User: The target is a DUF3368 domain-containing protein from Euryarchaeota: MVLVDNTVLSNFAKVGRVDLLSKAFEKLFVTEQVKEEFEFGVKRGVLPALPRNFEILRLEEYELDIYNSLRTNLGKGEASCLAIAKNRKIPLLTDDFDARKVANILGVPVSGTVGVLARCVEKNLISKDEGNQILKEMIAKGFYSPISDLDEIL

The starting design is an 88-residue minibinder: MSKKERYEEFQKRLSELKEKFNKRVEKIKKKSKKKSKKDVEEIEYKLQFIRDYFSFKDYFRANEDIDEETFKRYLERYEILVFRILKQ

Folding the sequences together gives this model.
């Protein structure tokens, strides 16, 4: 089971491959705040509609102190993900560098778009050539990738 | 070895590699007076990505039965990626 923030979700949505997130992991969660952020992109016409198979998590009362502390430096989506991920011991998918740094401080396992693509190739859900084509398309659409070829990590 | 012993051995080796990696990065930072702030930041970005990638895989590996050969290949791949980044 993993939490997904808007950075990763939008990268897959922009290339029409949100299906790979669902295939790579048994259970996927987004927070209410992430859903709101994604749907704002849908309303502005820059993202396709979110598939209905994502389970939506809500902040619990005992998660609000961490959430509010994180909000001083992070957006609603990142802060909600990190608060829930920390408290419920759920790994997080984000491409936001600041959110990844906080995840490491909090002891939350963290990965992102490239890690999901690599996992899909390792699980034989797509070929490495298909994975590299998807990565290239994501970069062309604005994803700032740490690598340009999955061979660098596979 | 039991699953628990293989997991603990992997965690120990990964921790040792992370420590060597961090020491190497600090040496590069000290000797990189010629490199721009942007160049150092790009190196740190890639290194953080590699650390996160393997820590995340290790989280999921702990719930799977991983044989000794797969475990060794995983560590070897991590070492290779670290060396590539440090050679830049």

Where do they meet?

Advisor: Every structure and effect on binding here is computed, not measured. The binder's second helix supplies most contacts. Its F49 lies against target V114, P146, I147 and I153, and its F56 against a hydrophobic patch around target F25 and P91. Binder D52 and K57 form salt bridges with target R100 and E122, respectively. Each design is compared with the baseline, the best so far.

User: In helix 2, Y45 touches target F97, Y144 and P146, K46 grazes P146, and F56 occupies that patch. Would you expect Y45Q, K46E and F56W to help the binder engage?

Advisor: No, they should hinder engagement. No reliable pose emerges, so contacts cannot explain why. The start remains the baseline.

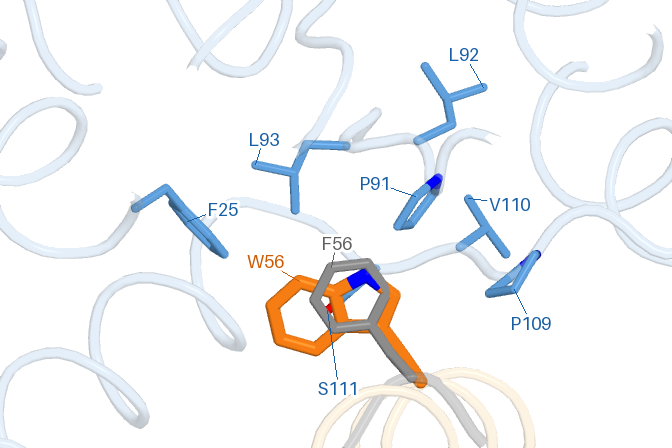
F56W near target F25, P91 and P109, with the old side chain gray, the new one orange and target residues blue. Here and below, any dashes link polar atoms that lie close in one sampled model; the text follows the consensus of the predictions, so the two can differ.

User: Binder I50 grazes target I153, while F71 in helix 3 has no lasting contact. Could you check whether I50L with F71L gives the target a stronger partner?

Advisor: The prediction is an equivalent partner, so neither is kept. L50 also just grazes I153, which suggests a tolerated hydrophobic swap.

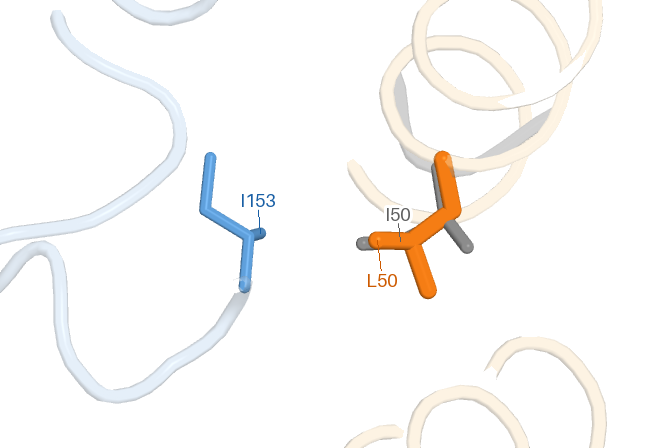
I50L beside target I153.

User: In helix 2, R51 has no stable contact, while D52 pairs with target R100, hydrogen-bonds to N104 and touches V110. Briefly: R51Y plus D52S, and binding?

Advisor: Predicted binding improves, and both join the baseline. Y51 rests against target N104, S52 keeps only the V110 contact, and binder Q48 gains packing and a hydrogen bond with R100. The added ring and smaller neighbor may together outweigh the lost salt bridge.

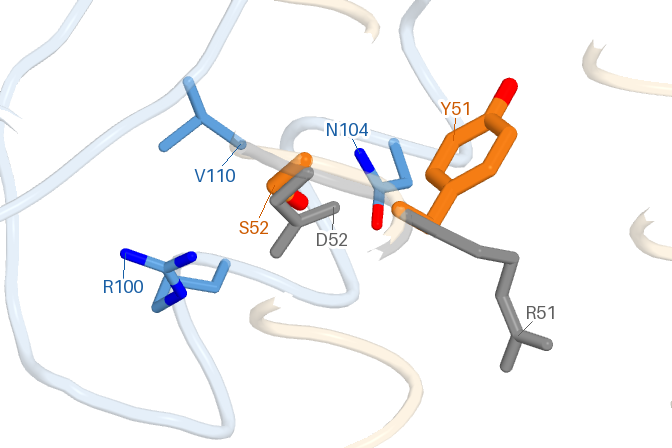
D52S and R51Y with target R100, N104 and V110.

User: Binder Y45 hydrogen-bonds to the target's Y144 backbone besides packing there, and K46 rests on P146. What is your best estimate of whether Y45R with K46Q strengthens, weakens or preserves binding?

Advisor: Weakens, by this estimate, so both are dropped. R45 touches only target F97, and Q46 loses its contact. Letting go of the target's Y144–P146 loop may contribute.

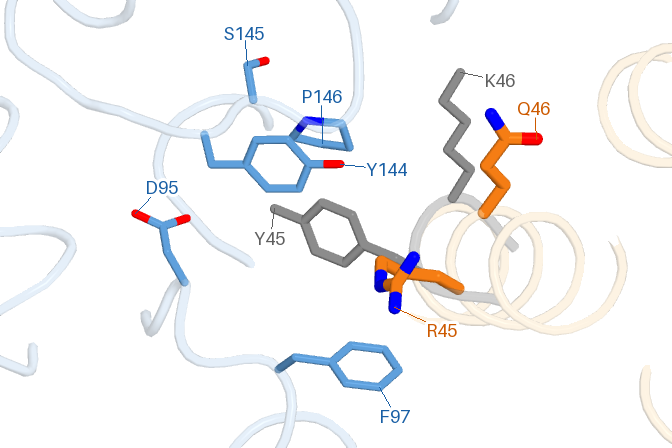
Y45R and K46Q near target F97, Y144 and P146.

User: Binder Y45 holds that loop, Q48 hydrogen-bonds to target R100 and N104, and L81 in helix 3 brushes E152 and I153. Do Y45F, Q48M and L81K improve recognition?

Advisor: No, modelled recognition worsens, and the baseline stands. F45 and M48 still pack but lack the original hydrogen-bonding groups. K81's new bonds to the backbone of target D151 and L154 apparently do not compensate.

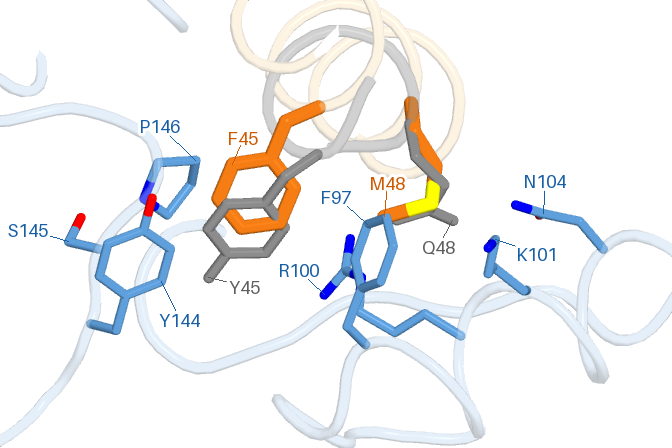
Q48M and Y45F with target F97, R100, N104 and Y144.

User: Binder K46 leans on target P146, and neighboring L47 has no steady partner. Would you expect K46Q with L47V to help engagement?

Advisor: No, they should hinder it, and neither is kept. Q46 hydrogen-bonds to the P146 backbone, while binder F60 loses target V2. Lost packing or valine's low helix propensity could be responsible.

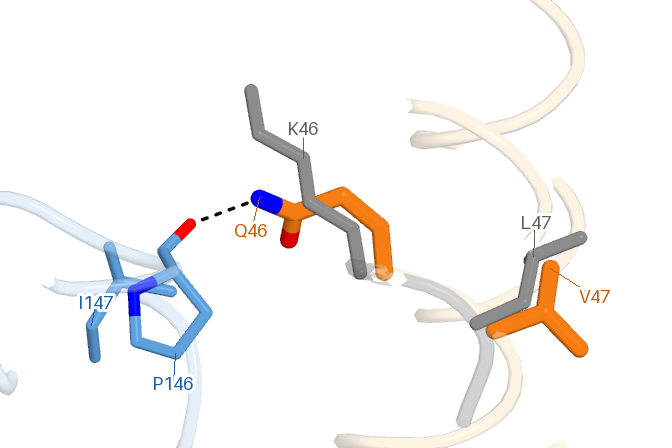
K46Q and L47V near target P146 and I147.

User: D58 and R61, late in helix 2, make no lasting target contact. Could you check whether D58I with R61E makes a stronger partner?

Advisor: Yes, a stronger one in the prediction, and both carry forward. Neither new residue holds the target, and binder Q48 loses its packing against R100, so the contacts leave this gain unexplained.

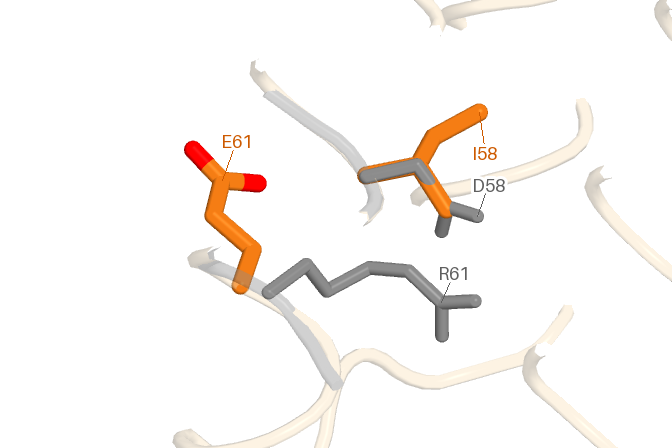
R61E and D58I, with no target residue close enough to draw.

User: Binder K46 grazes target P146, Y51 touches N104, and Y53 lies against G115, A118 and I153 while hydrogen-bonding to E122. Briefly: K46M, Y51S and Y53W, and binding?

Advisor: They greatly impair predicted binding and are discarded. M46 packs against target P146 and I147, but S51 loses N104, and W53 reaches R119 while giving up the E122 bond. Binder Y45 and Q48 also lose hydrogen bonds, and F49 loses target I147. The bulkier ring may unseat the helix, though no mutation is isolated.

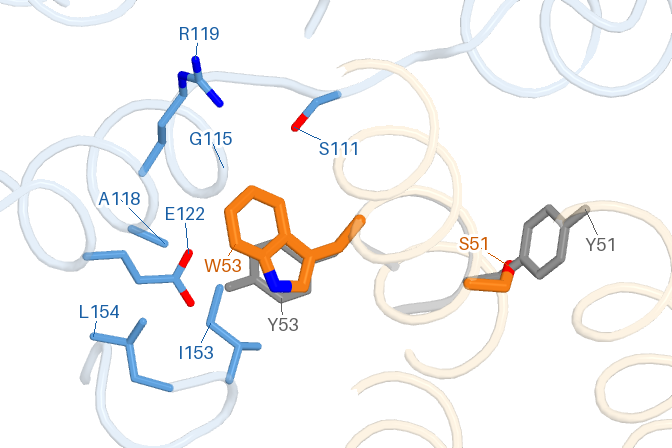
Y53W and Y51S, with target A118, R119, E122 and I153.

User: Binder Y45 still contacts target F97, Y144 and P146, and K46 brushes P146. On this baseline, do you estimate that Y45R with K46Q strengthens, weakens or preserves binding?

Advisor: Preserves it, by this estimate, and the baseline stays. R45 again keeps only F97, while Q46 brushes P146. The same pair fares worse on the earlier baseline, so its cost seems to depend on context.

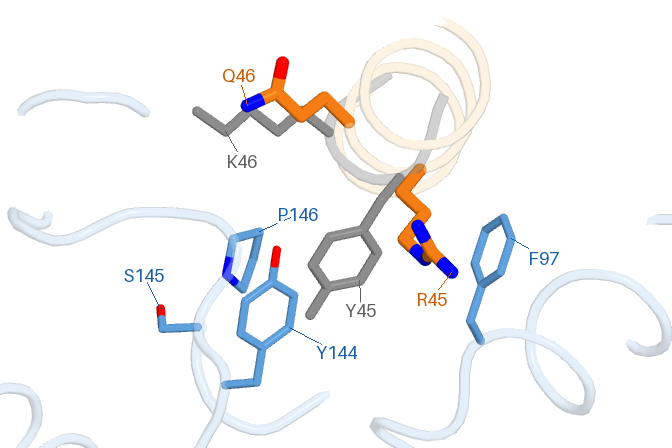
Y45R and K46Q beside target F97, Y144 and P146.

User: Binder F60 sits against target V2, F25 and P91, while K18 in helix 1 and N63 in helix 2 lack stable contacts. Do K18Y, F60Q and N63E confer better recognition?

Advisor: Yes, computed recognition improves, and all three enter the baseline. Q60 packs against and hydrogen-bonds to target R119, Y18 grazes N104, and E63 stays free. Binder Q48 shifts its hydrogen bond from R100 to the F97 backbone, while Y45 loses F97. A polar amide may suit the patch's edge, although the gain belongs to the whole set.

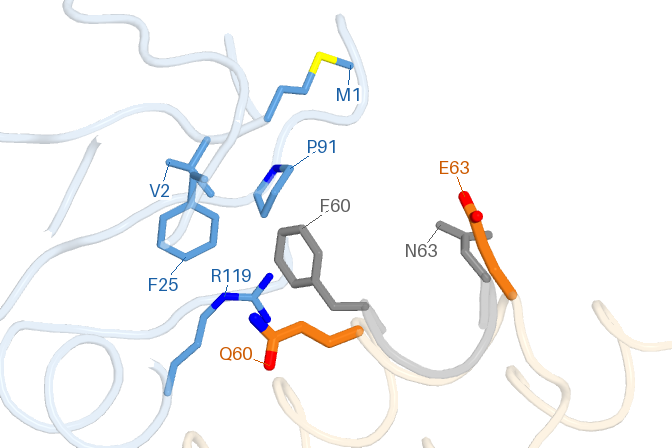
F60Q and N63E near target V2, F25, P91 and R119.

User: Binder Y45 and Q48 now bond to the target backbone at Y144 and F97, respectively. Would you expect Y45R with Q48V to help engagement?

Advisor: No, they should hinder it, so neither stays. R45 touches target F97 and Y144, and V48 touches F97 and K101, but both backbone bonds vanish. Packing alone seems a poor substitute.

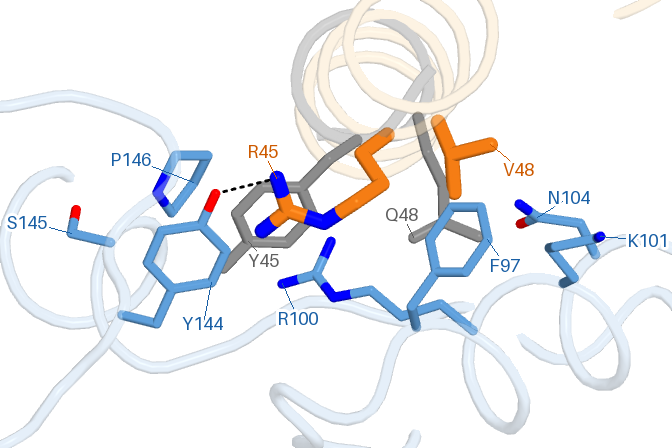
Y45R and Q48V with target F97, K101 and Y144.

User: In helix 1, Y7 grazes target P109 and Y18 grazes N104; in helix 2, Y59 covers P91 and P109. Could you check whether Y7F, Y18E and Y59R make a stronger partner?

Advisor: The model gives a weaker one, leaving the baseline unchanged. F7 and E18 make no steady contact, R59 keeps only P109, and binder Q60 lets go of target R119. Aromatic rings stack well on proline, which may explain part of the loss.

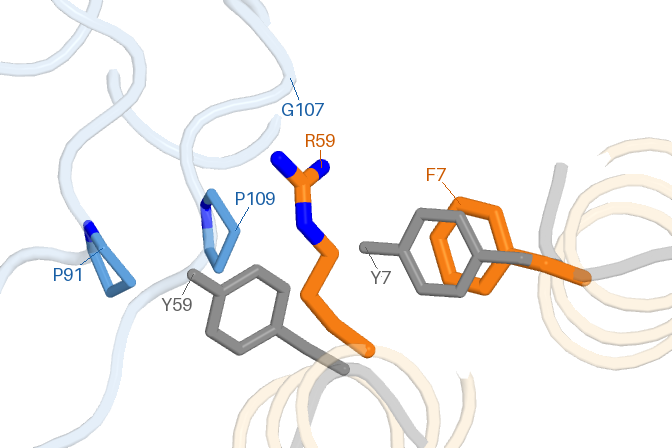
Y59R and Y7F near target P91 and P109.

User: L14 in helix 1 has no lasting contact, Q48 touches target F97 and R100, and Q60 holds R119. Briefly: L14A, Q48V and Q60F, and binding?

Advisor: They impair predicted binding and are dropped. F60 regains target V2, F25 and P91 and still touches R119, while V48 meets F97 and K101. Both glutamines' hydrogen bonds are gone, however, as is the bond from binder S52 to R100. Those losses may matter, and A14 could also loosen the binder's own packing.

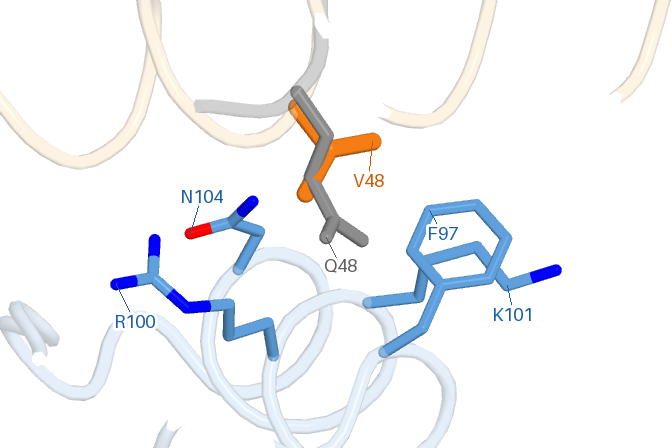
Q48V among target F97, R100, K101 and N104.

User: Binder Y45 holds target Y144 and P146, while D39 in helix 2 and F71 have no steady partners. What is your best estimate for binding with D39K, Y45R and F71L?

Advisor: It weakens, by this estimate, and the baseline holds. K39 and L71 make no lasting contact. R45 touches target F97 and Y144 but loses P146 and the backbone bond, a plausible contributor.

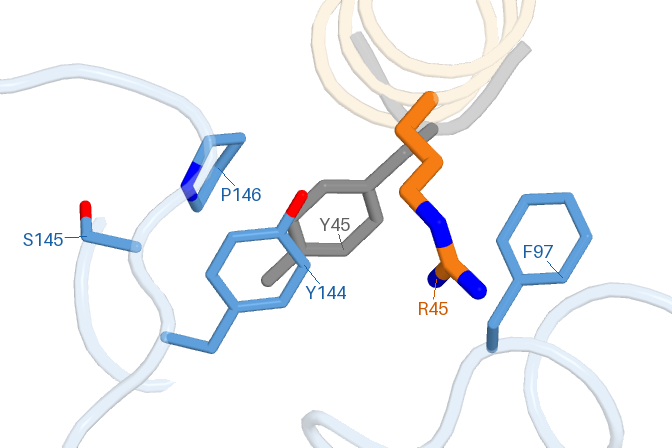
Y45R near target F97, Y144 and P146.

User: Binder K46 rests on target P146, and K27 in helix 1 has no stable contact. Does K27E with K46R improve recognition?

Advisor: No, predicted recognition is about the same, so neither is adopted. R46 keeps P146, bonds to its backbone and forms a salt bridge with target E152, while E27 stays free. The new polar contacts may only repay the cost of displacing water.

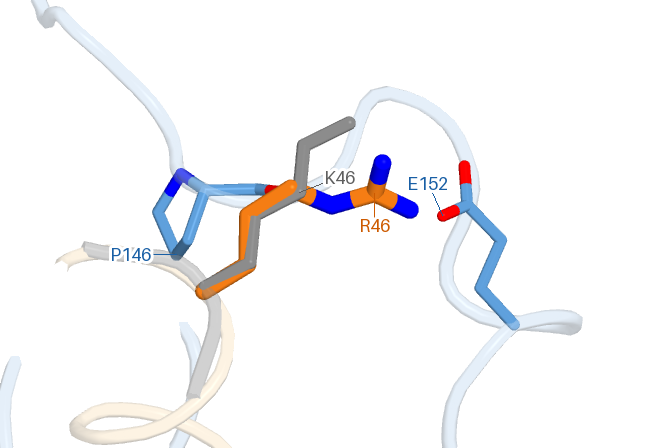
K46R with target P146 and E152.

User: Which design is best overall?

Advisor: The one carrying K18Y, R51Y, D52S, D58I, F60Q, R61E and N63E. Its predicted binding is far better than the start's, and its interface is modelled with confidence.

Its sequence is: MSKKERYEEFQKRLSELYEKFNKRVEKIKKKSKKKSKKDVEEIEYKLQFIYSYFSFKIYQEAEEDIDEETFKRYLERYEILVFRILKQ

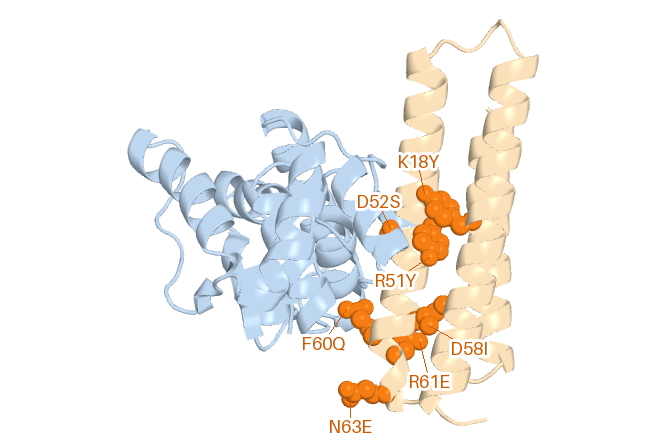
The final complex, with the target pale blue, the binder pale orange and side chains that differ from the start as orange spheres.

User: What does this target want from a binder?

Advisor: The predictions favor a helix with an aromatic face: Y45 on target Y144 and P146, F49 on V114, I147 and I153, Y51 on N104, and F56 and Y59 around P91 and P109. From helix 3, R77 bonds to the target's L154 backbone and L81 touches I153.

They also favor polar partners around that face: Q48 for the target's F97 backbone, a small S52 for R100, Y53 and a positive K57 for E122, and Q60 for R119. Binder I58 and E61 help as a pair without steady contact. Because mutations come in groups, individual roles remain inferences.

The predictions argue against trading the glutamines at binder 48 and 60 for hydrophobic residues, enlarging 53 or 56 to tryptophan, or putting arginine at 59. Designs that replace Y45 usually fare worse and never better, so its ring and hydroxyl both look worth keeping.